Biochemist: The target is the co-chaperonin GroES from Parachlamydiaceae: MTAKTKIRPLGDRVVVQRAKAATSKGGILLPDSAQEKPREGHVIAAGPGKLSENGQLEPISVKIGDRILFGAYAGTEVKDNEEDYLILSESDILGILS

The starting nanobody, numbered sequentially along its chain, is: QVQLQESGGGLVQAGGSLRLSCTTSGFAPIVLWDSWFRQAPGEEREFVGAIWIKDGTTDYADSVEGRFTISRDNAKNTFYLQMNSLKTEDTAVYYCARKFVEIDSSGWYDIKNVWGQGTQVTVSS

Predicted structure:
Amino acid sequence: MTAKTKIRPLGDRVVVQRAKAATSKGGILLPDSAQEKPREGHVIAAGPGKLSENGQLEPISVKIGDRILFGAYAGTEVKDNEEDYLILSESDILGILS
Amino acid sequence: QVQLQESGGGLVQAGGSLRLSCTTSGFAPIVLWDSWFRQAPGEEREFVGAIWIKDGTTDYADSVEGRFTISRDNAKNTFYLQMNSLKTEDTAVYYCARKFVEIDSSGWYDIKNVWGQGTQVTVSS
């Protein structure tokens, strides 16, 4: 049994698989206060980067395998049967987690 | 190509323990994570847990957190699900899965998820 997705991210786009909600274990979660929380995910694909005003490629600063933090409303959801991916631009990424 | 084989399922009393194994074979250029899922009769397949290959980060479903542990033995191409404090509601067919990526020279990412055949775990009261 095999599920698959084939994608080529353009520019500074990053395909992210979201982690389970950060507060699902032992956290205090109030619906209204939790709506602004940053989200976590793992980079599973990344585009080549953006061209600078000089025409030089500025490579994307995240790599496949990175765990990242991003804004709660960032990106576009891509829903597949059993897969739930999020496509971000680099500017949507707040940081790389260790 | 990539193939997974579960083993270690069986009948166990509530409160007991069981260790499932998933042996992997076949070449995968970039393995992202190895995971366990389960499915009880008449229910949808449910996430149990996963281990991120690059840094060993684990994530578990709330229903099994603290009772189940995923580990890997790279020398044997095998990863495990150690199930402790088993409950009757843990009864299901357990599946292992591997998510991996192939990247071609044109920048296409072929993201694949391969499943094993499943192993039955039955927890009796």

Structural biologist: Every structure and outcome here is a computer prediction, with nothing measured in the lab.

Biochemist: In the binder's CDR3, W108 lies against target K6, I7 and R8. If we make W108G, do we lose predicted affinity?

Structural biologist: Yes, it falls, and the mutant has no reliable placement. Glycine removes the large ring and loosens the backbone, either of which could hurt.

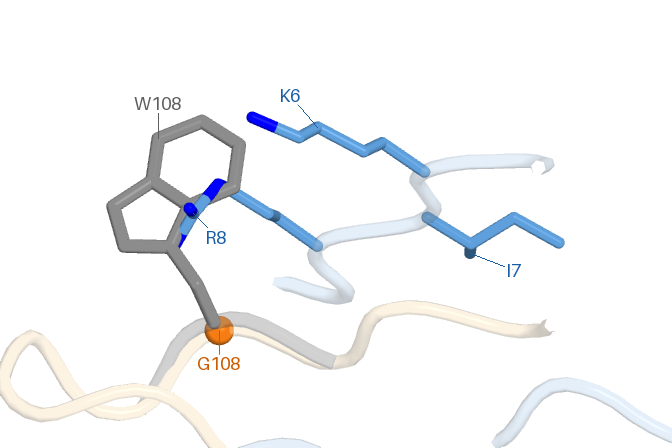
W108G beside target K6, I7 and R8, with the old side chain gray, the new residue orange and the target blue. Only one of the repeated predictions is pictured each time, with dashes for its possible hydrogen bonds; only those that persist from model to model count as bonds in the text.

Biochemist: K112, also in CDR3, touches target K4. Would K112I strengthen the modelled grip?

Structural biologist: Yes, it does, making this the running best. Isoleucine keeps that contact, probably while relieving repulsion between two lysines. Elsewhere, binder W33 gains contact with target A19 and H42, and binder D55 forms a salt bridge with target R67.

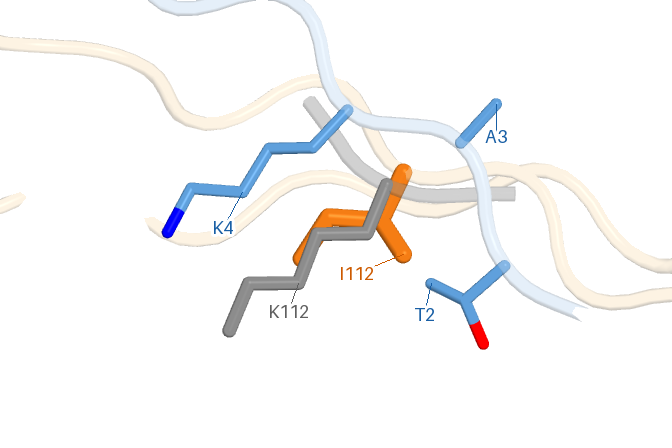
K112I beside target T2, A3 and K4.

Biochemist: W33 in CDR1 touches target R18, A19 and H42. In CDR3, F100 has no steady partner, while W108 covers target K6 to R8. Is the W33G, F100V, W108Y mutant predicted to be the better binder?

Structural biologist: No, it is predicted far worse, with no dependable pose. Shrinking both tryptophans plausibly costs packing, but the three effects can't be separated.

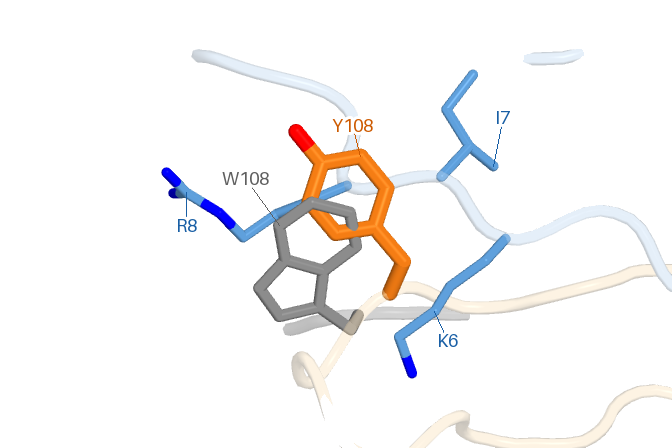
W108Y overlaid on the earlier pose, with target K6, I7 and R8.

Biochemist: In CDR3, I111 pairs backbones with target T5 and touches I44 and Y85. Binder N113 pairs with target A3 and hydrogen-bonds to E83, while binder V114 grazes target M1 and T2. If we make I111Q, N113M and V114F, do we lose predicted affinity?

Structural biologist: Yes, it falls sharply, and the binding position becomes uncertain. A polar group against target I44, or losing asparagine's side-chain hydrogen bond, could contribute, though neither is isolated.

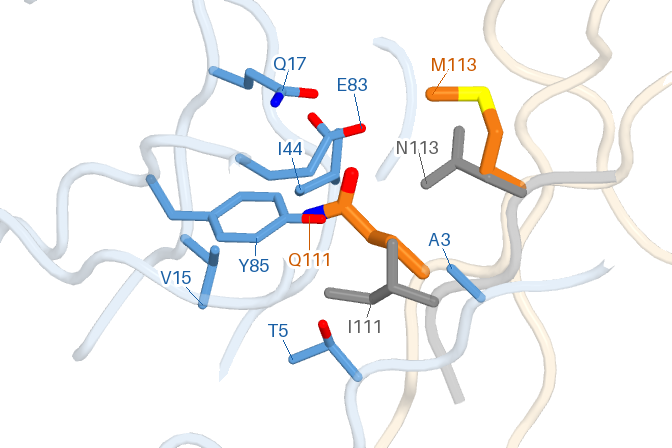
I111Q and N113M overlaid on the earlier pose, near target A3, T5, I44, E83 and Y85.

Biochemist: Would V114S alone, at that light contact with target M1 and T2, strengthen the grip?

Structural biologist: No, predicted binding stays roughly where it was, so valine remains. Serine hydrogen-bonds to target T2, perhaps only replacing a bond to water, and binder W33 loses contact with target A19.

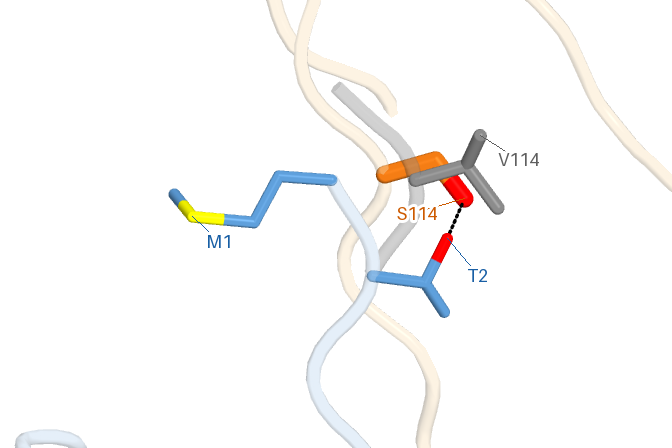
V114S beside target M1 and T2.

Biochemist: D55 in CDR2 has that salt bridge to target R67. Is D55L predicted to be the better binder?

Structural biologist: No, it is predicted comparable, and isn't kept. Leucine rests against the arginine, so packing may compensate for the lost charge pair. Binder W33 loses target A19, and binder D62 loses its salt bridge to target K20.

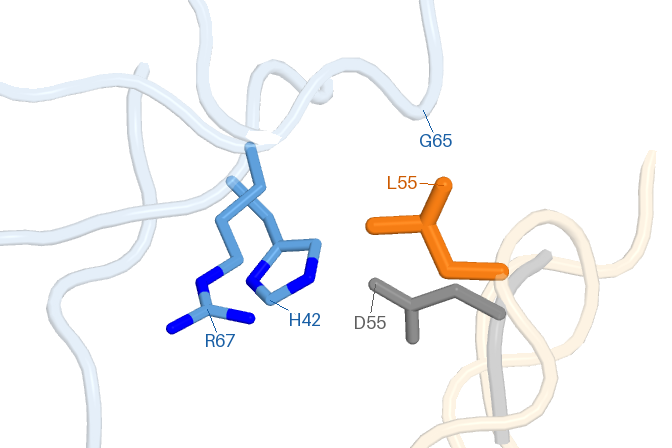
D55L beside target H42, G65 and R67.

Biochemist: If we make V114L, enlarging the side chain that skims target M1 and T2, do we lose affinity?

Structural biologist: No, predicted affinity holds, and the running best stands. Leucine settles against target T2, while binder W33 again loses target A19. Extra packing at this chain end seems worth little.

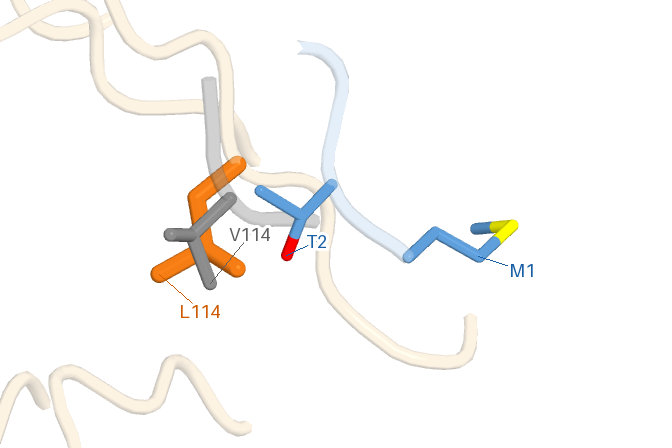
V114L beside target M1 and T2.

Biochemist: I30 in CDR1 leans on target I64. Would I30M strengthen the grip?

Structural biologist: No, computed binding hardly moves, so isoleucine stays. Methionine touches the same residue, apparently an even hydrophobic exchange, although binder W33, D55 and I103 lose their respective contacts with target A19, R67 and I64.

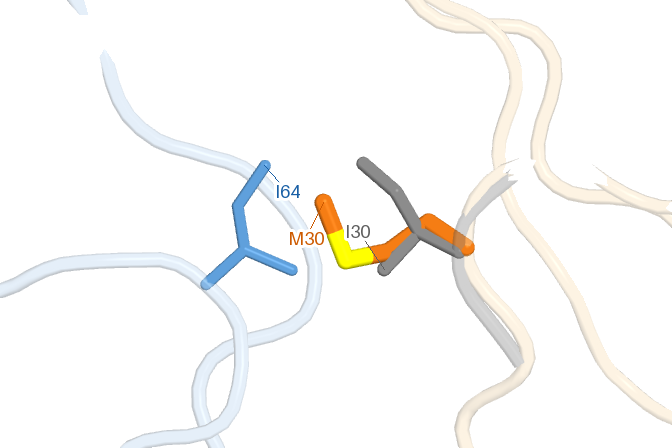
I30M beside target I64.

Biochemist: In CDR2, W52 touches target H42 and G65, hydrogen-bonding to the glycine's backbone. Binder K54 touches target G65, forms a salt bridge with D66 and sits near the like-charged K63. K99 in CDR3 bonds to target Q17, Y85 and E83. Is W52Q, K54Q, K99N predicted to bind better?

Structural biologist: No, far worse, and no clear pose emerges. Removing an aromatic ring and the charges facing target D66 and E83 probably costs too much, but each mutation's share is unknown.

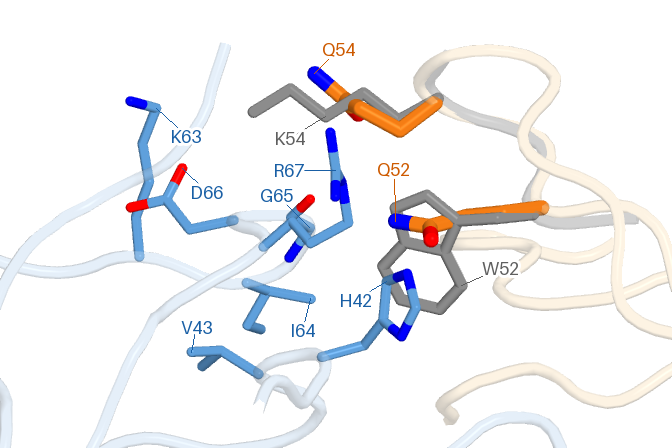
W52Q and K54Q overlaid on the earlier pose, near target H42, K63, G65 and D66.

Biochemist: If we make just W52H, changing the ring against target H42 and G65, do we lose affinity?

Structural biologist: No, we gain predicted affinity, and W52H joins K112I in the running best. Histidine touches both residues without the backbone hydrogen bond. Binder D55 trades target R67 for a hydrogen bond to target H42, which binder T57 now touches too. The smaller ring may let these neighbours approach. Meanwhile, binder W33 and D62 lose target A19 and K20, respectively.

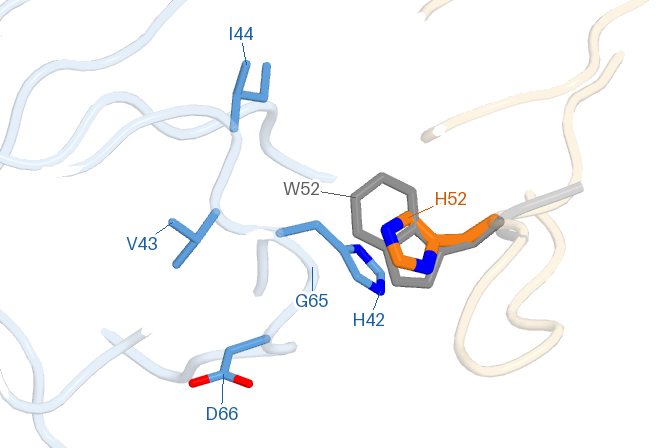
W52H beside target H42, I44 and G65.

Biochemist: Y109 in CDR3 pairs backbones with target I7, nestles among P9, A45 and I64, and hydrogen-bonds to the backbone of A46. Would Y109I strengthen the grip?

Structural biologist: No, it greatly weakens the predicted grip, leaving no trustworthy pose. Isoleucine is hydrophobic too, but probably can't fill this site, and it lacks tyrosine's hydroxyl.

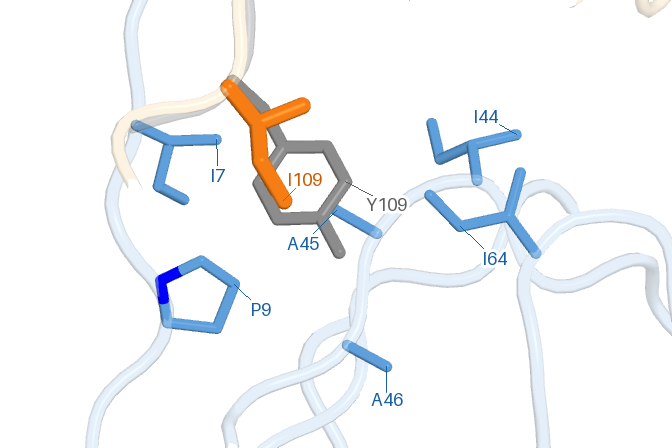
Y109I among target I7, P9, A45, A46 and I64.

Biochemist: Binder W108 still covers target K6, I7 and R8. Is W108G predicted to be the better binder on this running best?

Structural biologist: No, it is predicted far worse, and can't be placed reliably. Losses in two backgrounds suggest that the ring helps hold CDR3 along the target's strand.

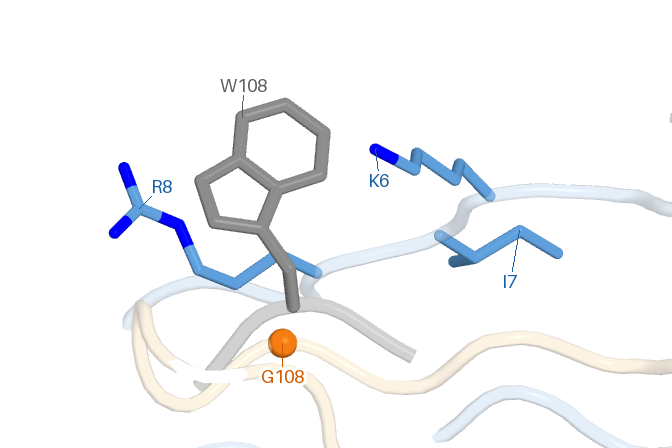
W108G beside target K6, I7 and R8.

Biochemist: Binder W33 now touches target Q17 and H42, binder H52 touches target H42 and G65, and S106 in CDR3 brushes target R8. If we make W33E, H52W and S106E, do we lose affinity?

Structural biologist: No, predicted affinity rises, and this becomes the running best, undoing W52H. Binder E33 hydrogen-bonds to target Q17 and forms a salt bridge with K20. The restored W52 lies against target H42 and I44, while binder E106 only brushes target R8. Binder T57 gains target R67, and binder I30 and I103 lose target I64. The new polar bonds are a plausible explanation, but the gain belongs to the three mutations together.

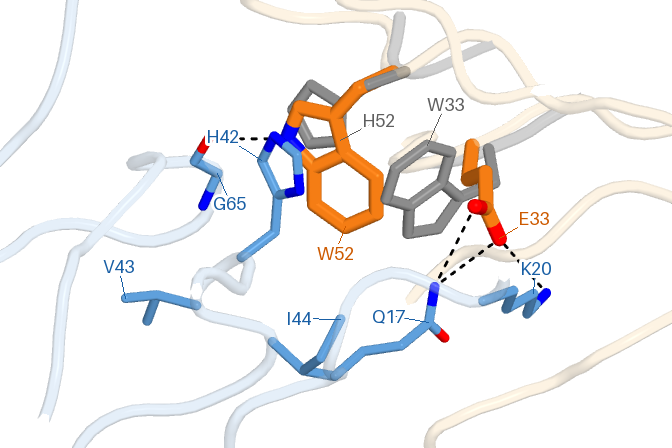
W33E and H52W near target Q17, K20, H42 and I44.

Biochemist: Binder W52 now sits on target H42 and I44, K54 on target G65 and D66, and W108 on target K6 to R8. Would W52T, K54A and W108Q strengthen the grip?

Structural biologist: No, the modelled grip is much weaker, with no convincing pose. Two aromatic surfaces and a salt bridge go at once, and any of those losses could matter.

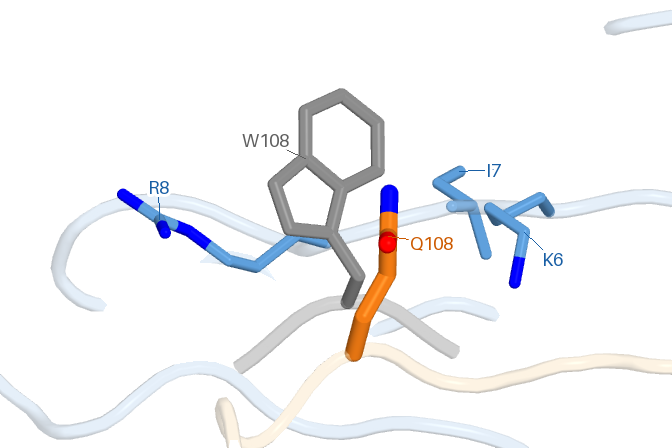
W108Q beside target K6, I7 and R8.

Biochemist: Binder I111 pairs backbones with target T5 and rests on I44. Is I111Y predicted to be the better binder?

Structural biologist: No, it is predicted far worse, and its placement is unresolved. Tyrosine may be too bulky or polar here. A need for a compact hydrophobic side chain would also fit the mutant containing I111Q.

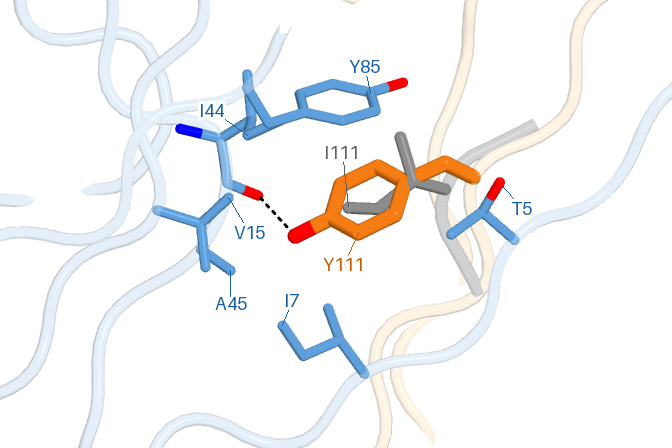
I111Y among target T5, I7, V15, I44 and Y85.

Biochemist: Binder V114 still only grazes target M1 and T2. If we make V114S now, do we lose affinity?

Structural biologist: No, predicted affinity is kept, though the mutation isn't carried forward. Serine again hydrogen-bonds to target T2, which binder W115 now touches, while binder T57 loses target R67. That hydrogen bond seems to add little.

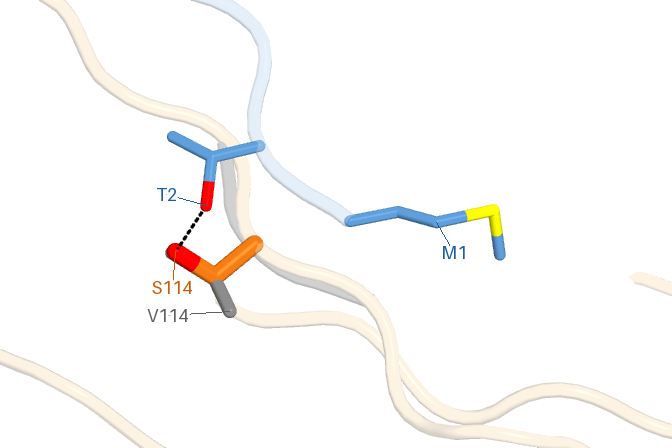
V114S beside target M1 and T2.

Biochemist: D59 in CDR2 hydrogen-bonds to the backbone of target K20 and A21, and touches the alanine. Would D59G strengthen the grip?

Structural biologist: No, predicted binding is about level, so aspartate stays. Glycine has no lasting contact, binder I30 regains target I64, and binder T57 loses target R67. Aspartate's bonds may barely repay the cost of shedding water.

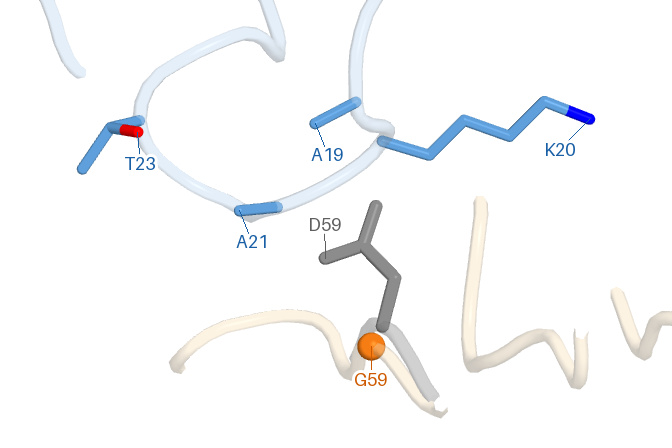
D59G near target A19, K20, A21 and T23.

Biochemist: Is V114L, at the slight contact with target M1 and T2, predicted to be the better binder here?

Structural biologist: No, it is predicted comparable, and valine stays. Leucine only skims both residues, and binder T57 loses target R67. This position appears too peripheral for serine or leucine to matter.

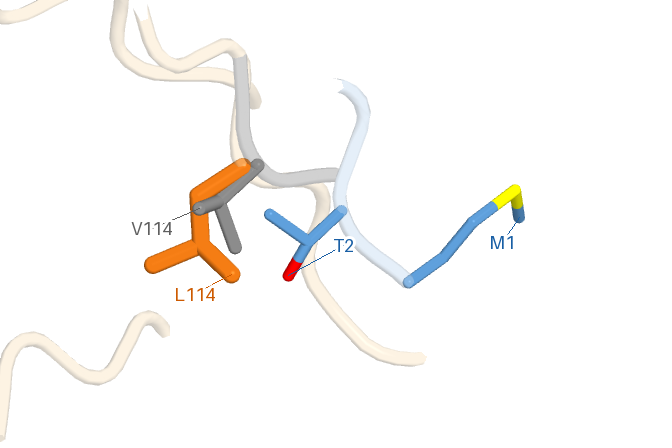
V114L beside target M1 and T2.

Biochemist: Which design is best overall?

Structural biologist: The one carrying W33E, S106E and K112I, which has a confident modelled interface and is predicted to bind far better than the start: QVQLQESGGGLVQAGGSLRLSCTTSGFAPIVLEDSWFRQAPGEEREFVGAIWIKDGTTDYADSVEGRFTISRDNAKNTFYLQMNSLKTEDTAVYYCARKFVEIDSEGWYDIINVWGQGTQVTVSS

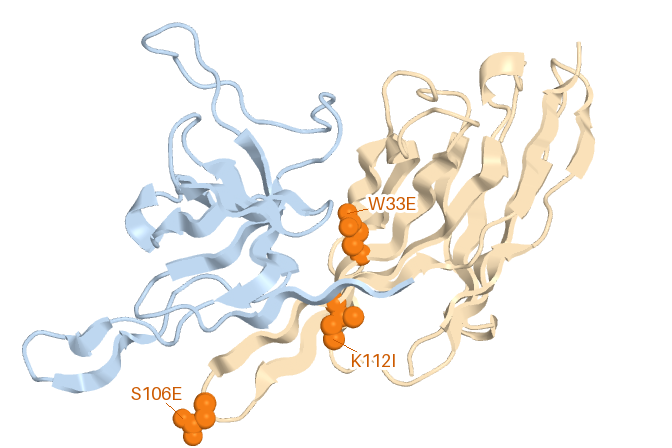
The final complex, with the target pale blue, the binder pale orange and side chains differing from the start as orange spheres.

Biochemist: What does this target want from a binder?

Structural biologist: The predictions favor an extended stretch in which binder Y109, I111, N113 and W115 pair backbones with target I7, T5, A3 and M1. Single mutations support tryptophan at 108, tyrosine at 109 and a compact hydrophobic residue at 111, plus isoleucine over lysine at 112, beside target K4.

They also favor an aromatic ring at binder 52 against target H42, and complementary charges, with binder E33, K54 and K99 facing target K20, D66 and E83. The evidence for those charges comes only from combined mutations. Binder positions 30, 55, 59 and 114 tolerate the single substitutions tried, without gain. The predictions argue against stripping the rings from 108 or 109, putting a bulky ring at 111, or removing several aromatic and charged contacts together.